Building an antibody Fv against a DUF2513 domain-containing protein

The surface that this antibody covers is a mixed patch on a DUF2513 domain-containing protein from Oceanithermus sp.: an exposed tryptophan beside strands, an acidic loop leading into a helix, and a second loop nearby that carries both charges. The binder is an Fv, one heavy and one light variable domain, and residues are numbered sequentially along each chain. Every structure and every verdict on binding here comes from computation; none has been measured at the bench.

Target sequence: MELDWELFNSILKRVESMPPGDWLQLDDPLEVEHALLLRDGGLVELLDVSTHDGKAVVIKRLTLQGHNYLNHIRNETVYRKLKEYVAQSGGRFAFDVILALAKKYALGLMS

Starting design: VH: EVQLVESGGGLVQPGGSLRLSCAASGFTFSGYSMSWVRQAPGKGLEWVSVIFVTGRTNYADSVKGRFTISRHNSKNTLYLQMNSLRAEDTAVYYCARLNNTLDVWGQGTTVTVSS VL: DIVMTQSPSFLSASVGDRVTITCRASQGVHEYNLAWYQQKPGKAPKLLIYAVDKLQSGVPSRFSGSGSGTEFTLTISSLQPEDFATYYCQQYSPGGRFTFGQGTKLEIK

In the starting model the heavy chain faces the acidic loop and the helix after it. Its Phe52 and Arg56 lie against the target's Asp28, Thr54 touches Leu7, Asp28, Leu30 and Glu31, and the side chain of Asn100 hydrogen-bonds to the backbone of Trp23 and Gln25. The light chain surrounds the target's Trp23 with Tyr32, Tyr50, Ala51 and Lys54, while its third CDR loop reaches Asp27 and Gly54. This design is the first reference, and each step is judged against the reference of the moment.

The first step is the light-chain replacement G95D. Predicted binding is about the same, so the reference stays. Gly95 sits in the third CDR loop, where its backbone hydrogen-bonds to the target's Asp27, and Asp95 keeps that bond. The new side chain puts a negative charge near an acidic residue, which sounds unfavorable, but the contact that matters here seems to belong to the backbone. Heavy Arg56 loses its packing on Asp28 in this model.

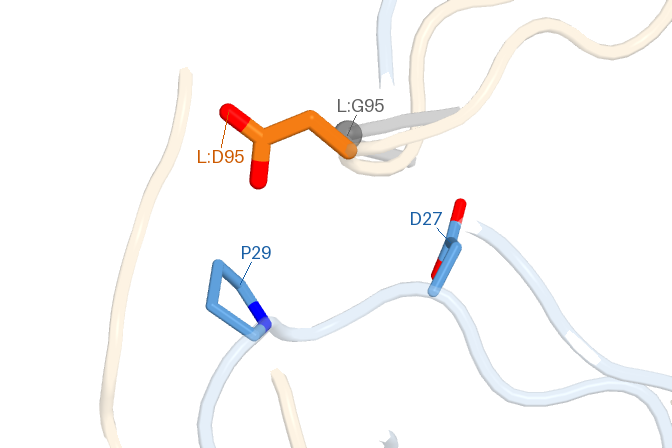
The light-chain replacement G95D, with the old side chain in gray, the new one in orange and the target's Asp27 and Pro29 in blue. In every panel, a dashed line is a polar contact in that particular model; the text counts only contacts that most of the models share.

The next step combines heavy Y32R with light Y32V/A51P. It ranks lower, and the reference stays. Heavy Tyr32 makes only slight contact with the target's Arg14. Light Tyr32 does much more, lying against Trp23, Val49 and Val58 and hydrogen-bonding to Lys60, while light Ala51 rests on Trp23. None of the three new residues is placed dependably by the model. Valine has neither the ring nor the hydroxyl of tyrosine, which may contribute, but the three replacements cannot be separated here.

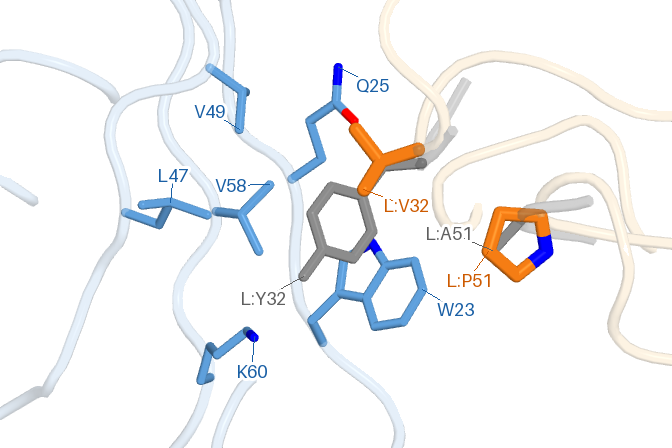
The light-chain replacements Y32V and A51P, shown with the target's Trp23, Gln25, Leu47, Val49, Val58 and Lys60.

Light A51V is then tried alone. It is inferior by the score, and the reference keeps its alanine. Ala51, in the second CDR loop, packs on the target's Trp23; Val51 has no dependable position in the model. The change is only a little extra hydrocarbon, so a likely reading is that the space beside the tryptophan suits a very small side chain.

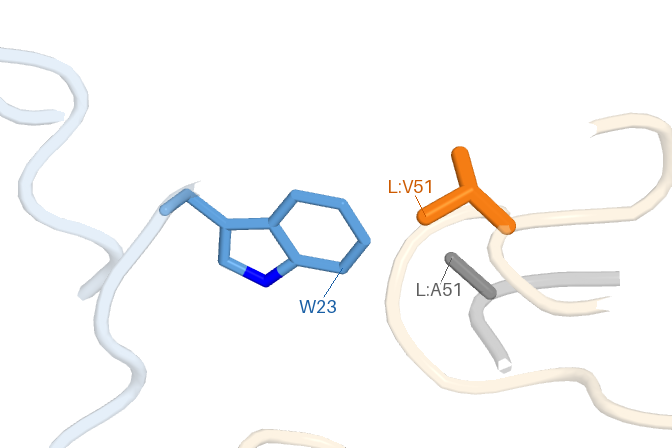
The light-chain replacement A51V beside the target's Trp23.

Light K54I also stands alone, and it too is predicted to bind worse, leaving the reference as it was. Lys54 lies along the same tryptophan from the second CDR loop. Isoleucine is greasy enough to pack on an aromatic ring in principle, yet the model cannot place it with confidence. Perhaps the long, charged lysine suits this partly exposed site better than a shorter, branched hydrophobic residue.

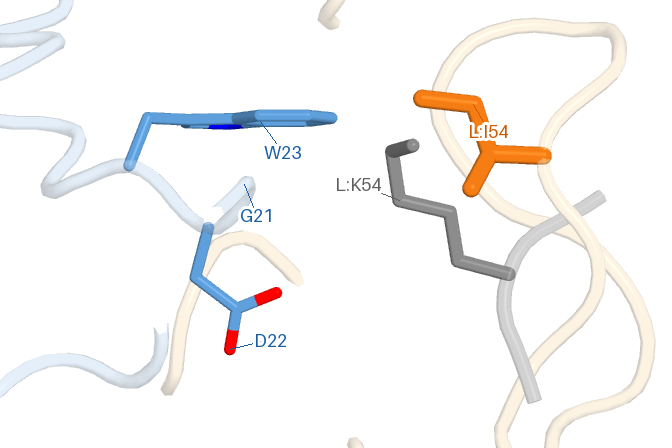
The light-chain replacement K54I, with the target's Gly21, Asp22 and Trp23.

The following step joins heavy Y32I to light P94Y/G96T. By the score it is level with the reference, which is retained. Light Pro94 packs on the target's Gly54; Tyr94 spreads over Asp27, Thr51, Asp53, Gly54 and Lys55 but touches each only lightly. Ile32 and Thr96 make no steady contact. Elsewhere, heavy Asn100 gains packing on Gln25 and light Tyr32 on Leu47, while hydrogen bonds from heavy Gly31, light Tyr50 and light Gly95 disappear. These gains and losses may roughly cancel.

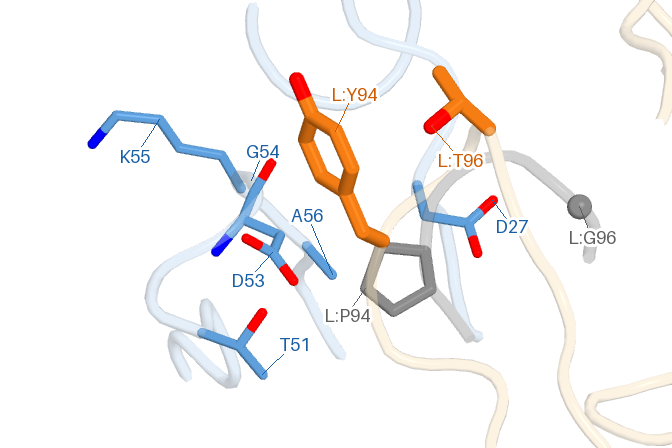
The light-chain replacements P94Y and G96T near the target's Asp27, Thr51, Asp53, Gly54, Lys55 and Ala56.

Light G95N returns to the position of the first step. Predicted binding again barely moves, and the reference stands. Asn95 keeps the backbone hydrogen bond to the target's Asp27, just as Asp95 did, and heavy Arg56 again loses its packing on Asp28. A neutral and a charged side chain giving the same result fits the idea that the backbone does the work here.

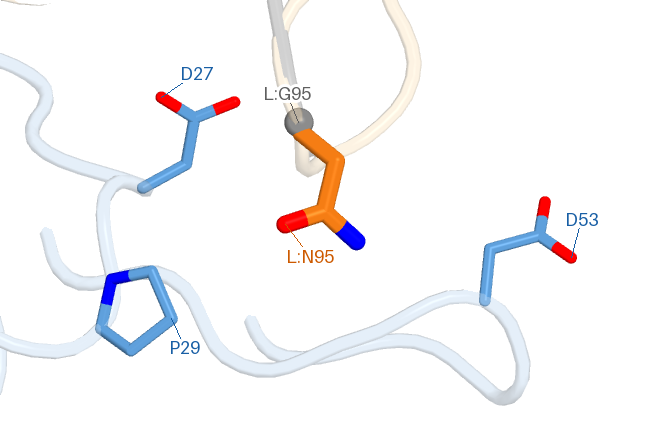
The light-chain replacement G95N, with the target's Asp27, Pro29 and Asp53.

Heavy T54K/R56V alters two neighbors in the second CDR loop. The pair ranks lower, and the reference is unchanged. Thr54 packs against the target's Leu7, Asp28, Leu30 and Glu31 and hydrogen-bonds to Asp28; Arg56 packs on Asp28 and Pro29. Neither Lys54 nor Val56 is placed dependably. Lysine should welcome acidic neighbors, so charge alone does not account for the result. It may be that lysine is too bulky for threonine's place, or that valine cannot serve the acidic loop, but the pair does not say which.

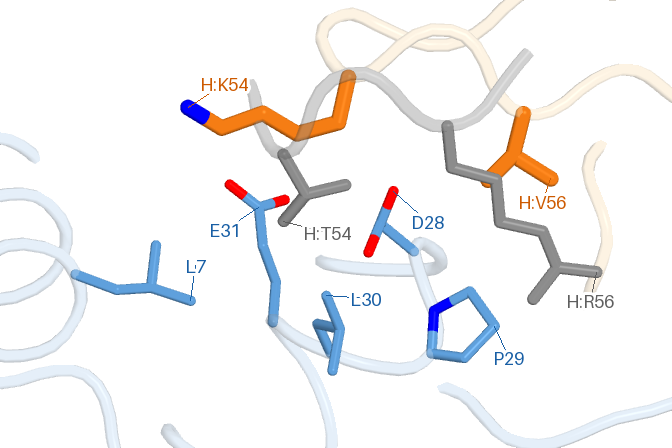
The heavy-chain replacements T54K and R56V, shown with the target's Leu7, Asp28, Pro29, Leu30 and Glu31.

Light Y92V is a single replacement in the third CDR loop. It ranks higher and becomes the new reference. The contacts do not explain why: Tyr92 packs on the target's Gln25 and Asp27 and hydrogen-bonds to Asp27, whereas Val92 only grazes both. Light Tyr32 gains packing on Leu47, but heavy Gly31 loses its backbone hydrogen bond to Arg14, heavy Arg56 its packing on Pro29, and light Tyr50 its hydrogen bond to Asp22. What can be said is that tyrosine is not needed here.

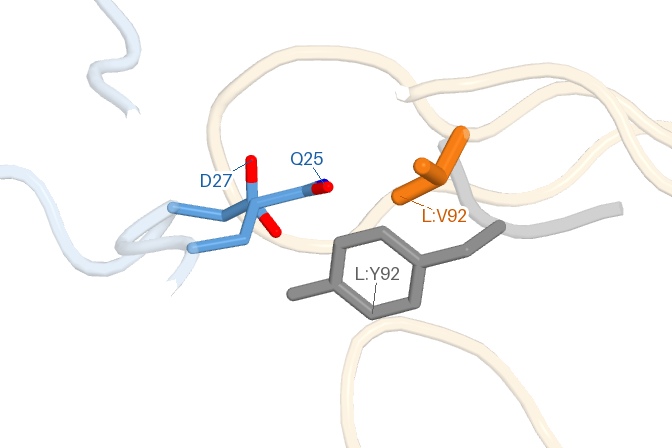
The light-chain replacement Y92V, with the target's Gln25 and Asp27.

Light V29I/V92R/P94A builds on that design. Predicted binding is far stronger, and the triple replacement is carried forward. Val92 had only slight contact with the target; Arg92 packs on Gln25 and forms a salt bridge with Asp27, a natural match of opposite charges. Ala94 gives up some of the packing that Pro94 had around Thr51, Lys55 and Ala56, but stays against Gly54 and adds a backbone hydrogen bond to Thr51. Residue 29 makes no steady contact before or after. Light Asn33 and Gly96 also gain hydrogen bonds, to the backbone of Val49 and to Asp27. Arg92 is an attractive explanation, though the three replacements were never tested apart.

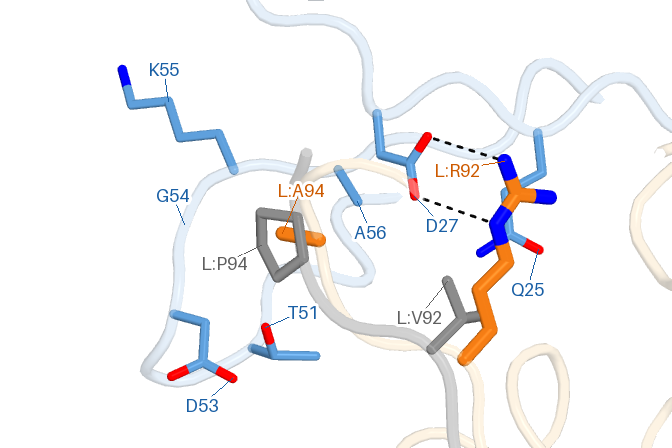
The light-chain replacements V92R and P94A, near the target's Gln25, Asp27, Thr51, Asp53, Gly54, Lys55 and Ala56.

Heavy F52G/N100M changes the second and third CDR loops together. It is far inferior by the score, so the reference stays. Phe52 packs on the target's Asp27 and Asp28, and Gly52 has no side chain to replace that contact. Met100 still packs on Trp23, and on Asp22, but cannot make the hydrogen bonds that Asn100 makes to the backbone of Trp23 and Gln25. Heavy Thr54 also loses its hydrogen bond to Asp28. Both losses plausibly hurt, in proportions that remain unknown.

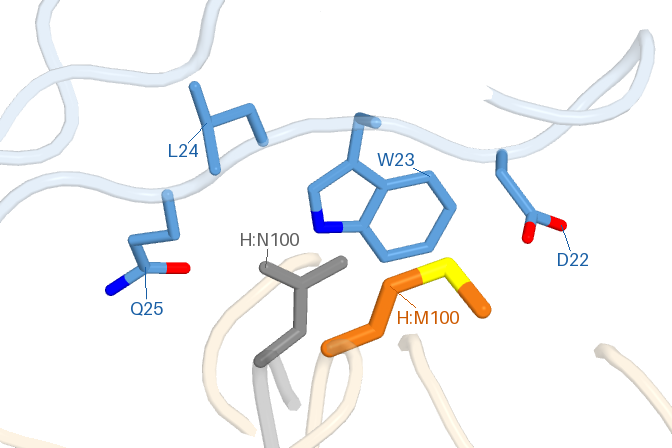
The heavy-chain replacement N100M, with the target's Asp22, Trp23, Leu24 and Gln25.

Heavy R56N/T101N comes next. It is superior by the score and becomes the reference. Arg56 packs on the target's Asp28 and Leu30 and forms a salt bridge with Asp28; Asn56 keeps only Asp28, by packing and a hydrogen bond. Residue 101 has no steady contact either way. On paper the interface has lost something, so the contacts do not explain the gain, nor show which replacement brings it.

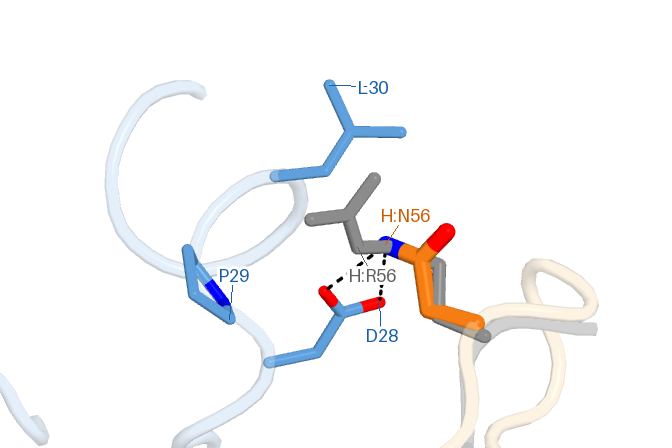
The heavy-chain replacement R56N, shown with the target's Asp28, Pro29 and Leu30.

Heavy S33A with light E31S leaves predicted binding essentially where it was, and the reference is kept. Neither residue makes steady contact with the target, before or after. Removing a hydroxyl from one chain and a negative charge from the other thus has little visible consequence, as one might expect away from the direct contacts.

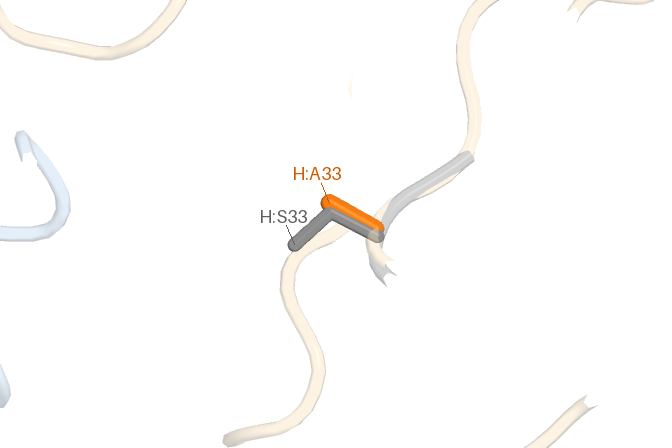
The heavy-chain replacement S33A, with no target residue close enough to be drawn.

Heavy F52H/V53I is predicted to bind much worse, and the reference remains. His52 still packs on the target's Asp28 but no longer on Asp27. Ile53 actually improves its contacts, moving from a slight touch on Arg14 and Glu31 to packing on Leu7 and Glu31, and heavy Thr54 gains packing on Asp28. Heavy Asn100 loses its packing on Gln25. Added contact evidently does not rescue the pair; the smaller, more polar ring at 52 may be a poorer fit than phenylalanine, though Ile53 could share the blame.

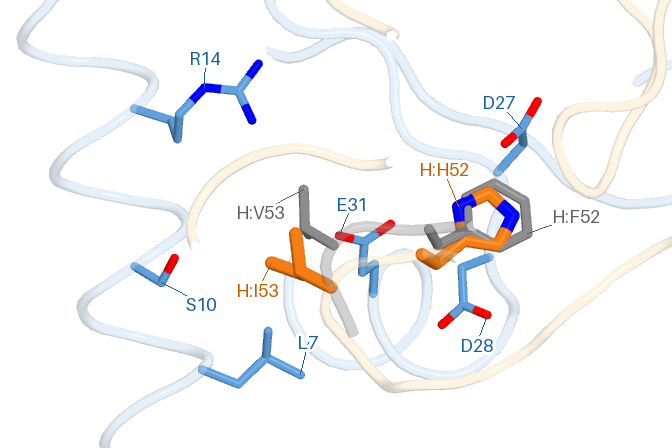
The heavy-chain replacements F52H and V53I, near the target's Leu7, Ser10, Arg14, Asp27, Asp28 and Glu31.

Heavy N100D with light G95A/G96W ranks far lower, and the reference is retained. All three positions lose their dependable placement in the model. Asn100 had hydrogen-bonded to the backbone of the target's Trp23 and Gln25, while light Gly95 and Gly96 had both engaged Asp27 through their own backbone. Aspartate brings a negative charge to an already acidic neighborhood, and tryptophan is very large for a glycine's place. Either could be harmful, and the step cannot tell them apart.

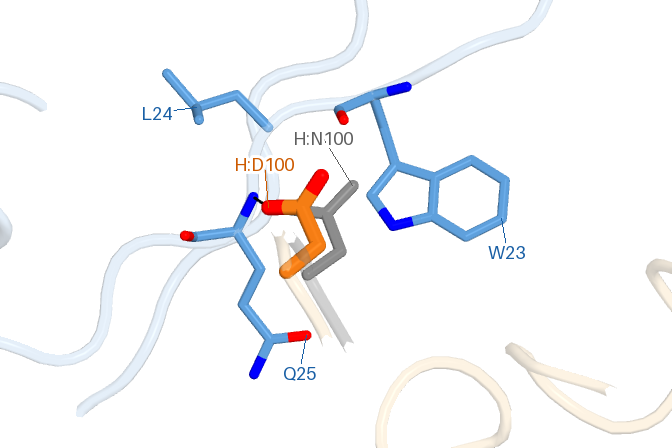
The heavy-chain replacement N100D, with the target's Trp23, Leu24 and Gln25.

Heavy F52N with light H30F/Y50Q is also far inferior by the score, leaving the reference in place. Asn52 hydrogen-bonds to the target's Asp28 and packs on it, but drops Asp27. Phe30 packs on Val49 as His30 did, and Gln50 stays on Trp23 as Tyr50 did. Away from these sites, heavy Asn100 loses packing on Gln25 and light Tyr32 on Val49. The listed contacts look too similar to account for so large a drop, although loss of the aromatic ring at heavy 52 is a reasonable suspect.

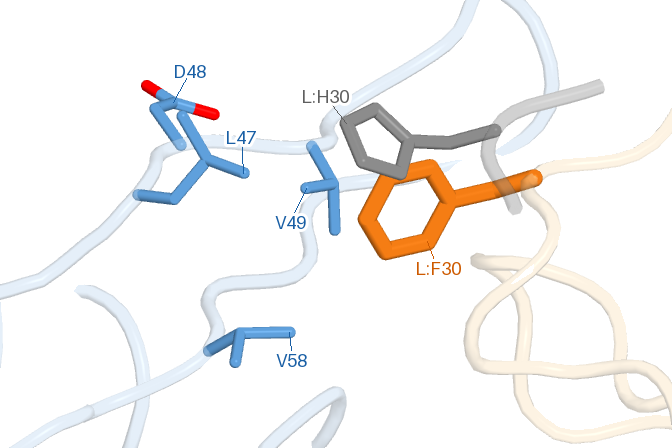
The light-chain replacement H30F, with the target's Leu47, Asp48, Val49 and Val58.

Heavy N56R with light N33L gives predicted binding about equal to the reference, which does not change. Arg56 recovers the salt bridge with the target's Asp28 and the packing on Leu30. Leu33, lacking an amide, loses the hydrogen bonds that Asn33 made to Gln25 and to the backbone of Val49, and only brushes the surface there. Light Ile2 and Gln27 gain hydrogen bonds to Asp53 and to the backbone of His52. The gains and losses may offset one another.

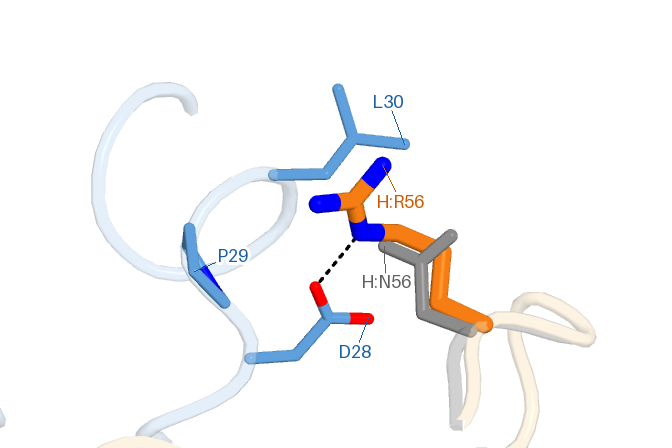
The heavy-chain replacement N56R, shown with the target's Asp28, Pro29 and Leu30.

The best design overall is therefore the one set by heavy R56N/T101N, which also carries light V29I, V92R and P94A. It ranks far higher than the starting design, and its predicted interface is modelled with confidence.

Final design: VH: EVQLVESGGGLVQPGGSLRLSCAASGFTFSGYSMSWVRQAPGKGLEWVSVIFVTGNTNYADSVKGRFTISRHNSKNTLYLQMNSLRAEDTAVYYCARLNNNLDVWGQGTTVTVSS VL: DIVMTQSPSFLSASVGDRVTITCRASQGIHEYNLAWYQQKPGKAPKLLIYAVDKLQSGVPSRFSGSGSGTEFTLTISSLQPEDFATYYCQQRSAGGRFTFGQGTKLEIK

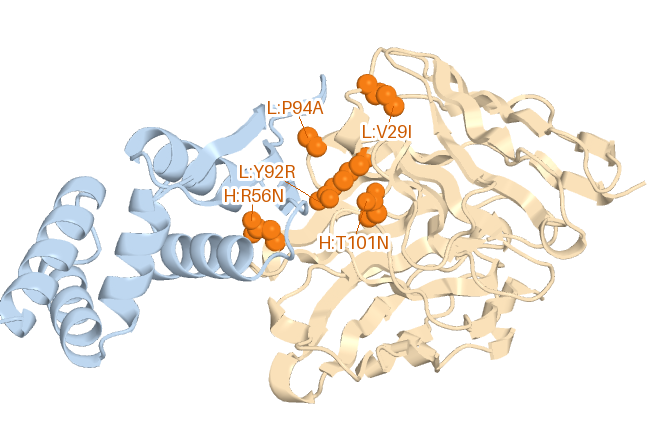
The whole final complex, with the target in pale blue, the binder in pale orange and the side chains that differ from the start as orange spheres.

What this target wants, so far as the predictions show, is a binder that holds its tryptophan and answers its acidic loop. Around the target's Trp23, the predictions favor keeping light Ala51 small and light Lys54 long and charged; A51V and K54I each ranked lower alone. Light Tyr32 and Tyr50 belong to the same cluster and are best left aromatic, though their replacements were only tried in company.

Facing Asp27 and Asp28, the predictions favor phenylalanine at heavy 52. Glycine, histidine and asparagine all accompanied large drops, each alongside other replacements. Heavy Asn100 looks valuable for its neutral amide, which reaches the target's backbone; methionine and aspartate both came with large drops, again in combinations. Heavy Thr54 is worth keeping, with the caution that it was only changed together with residue 56. At heavy 56, asparagine and arginine both appear workable, while valine appeared only in a losing pair.

In the light chain's third CDR loop, arginine at 92 is the favored partner for Asp27, and alanine at 94 is compatible with it, but their gain was shared with V29I. Light 95 accepts glycine, aspartate or asparagine, provided its backbone still meets Asp27. At light 96, glycine is the cautious choice and a bulky tryptophan a risk. Light Asn33 makes good hydrogen bonds, yet leucine there cost nothing visible when paired with heavy N56R.

The things to avoid are extra bulk beside Trp23, loss of the aromatic ring at heavy 52, and loss of the amide at heavy 100. Contact lists deserve caution too: light Y92V and heavy R56N/T101N both ranked higher while appearing to give contacts away.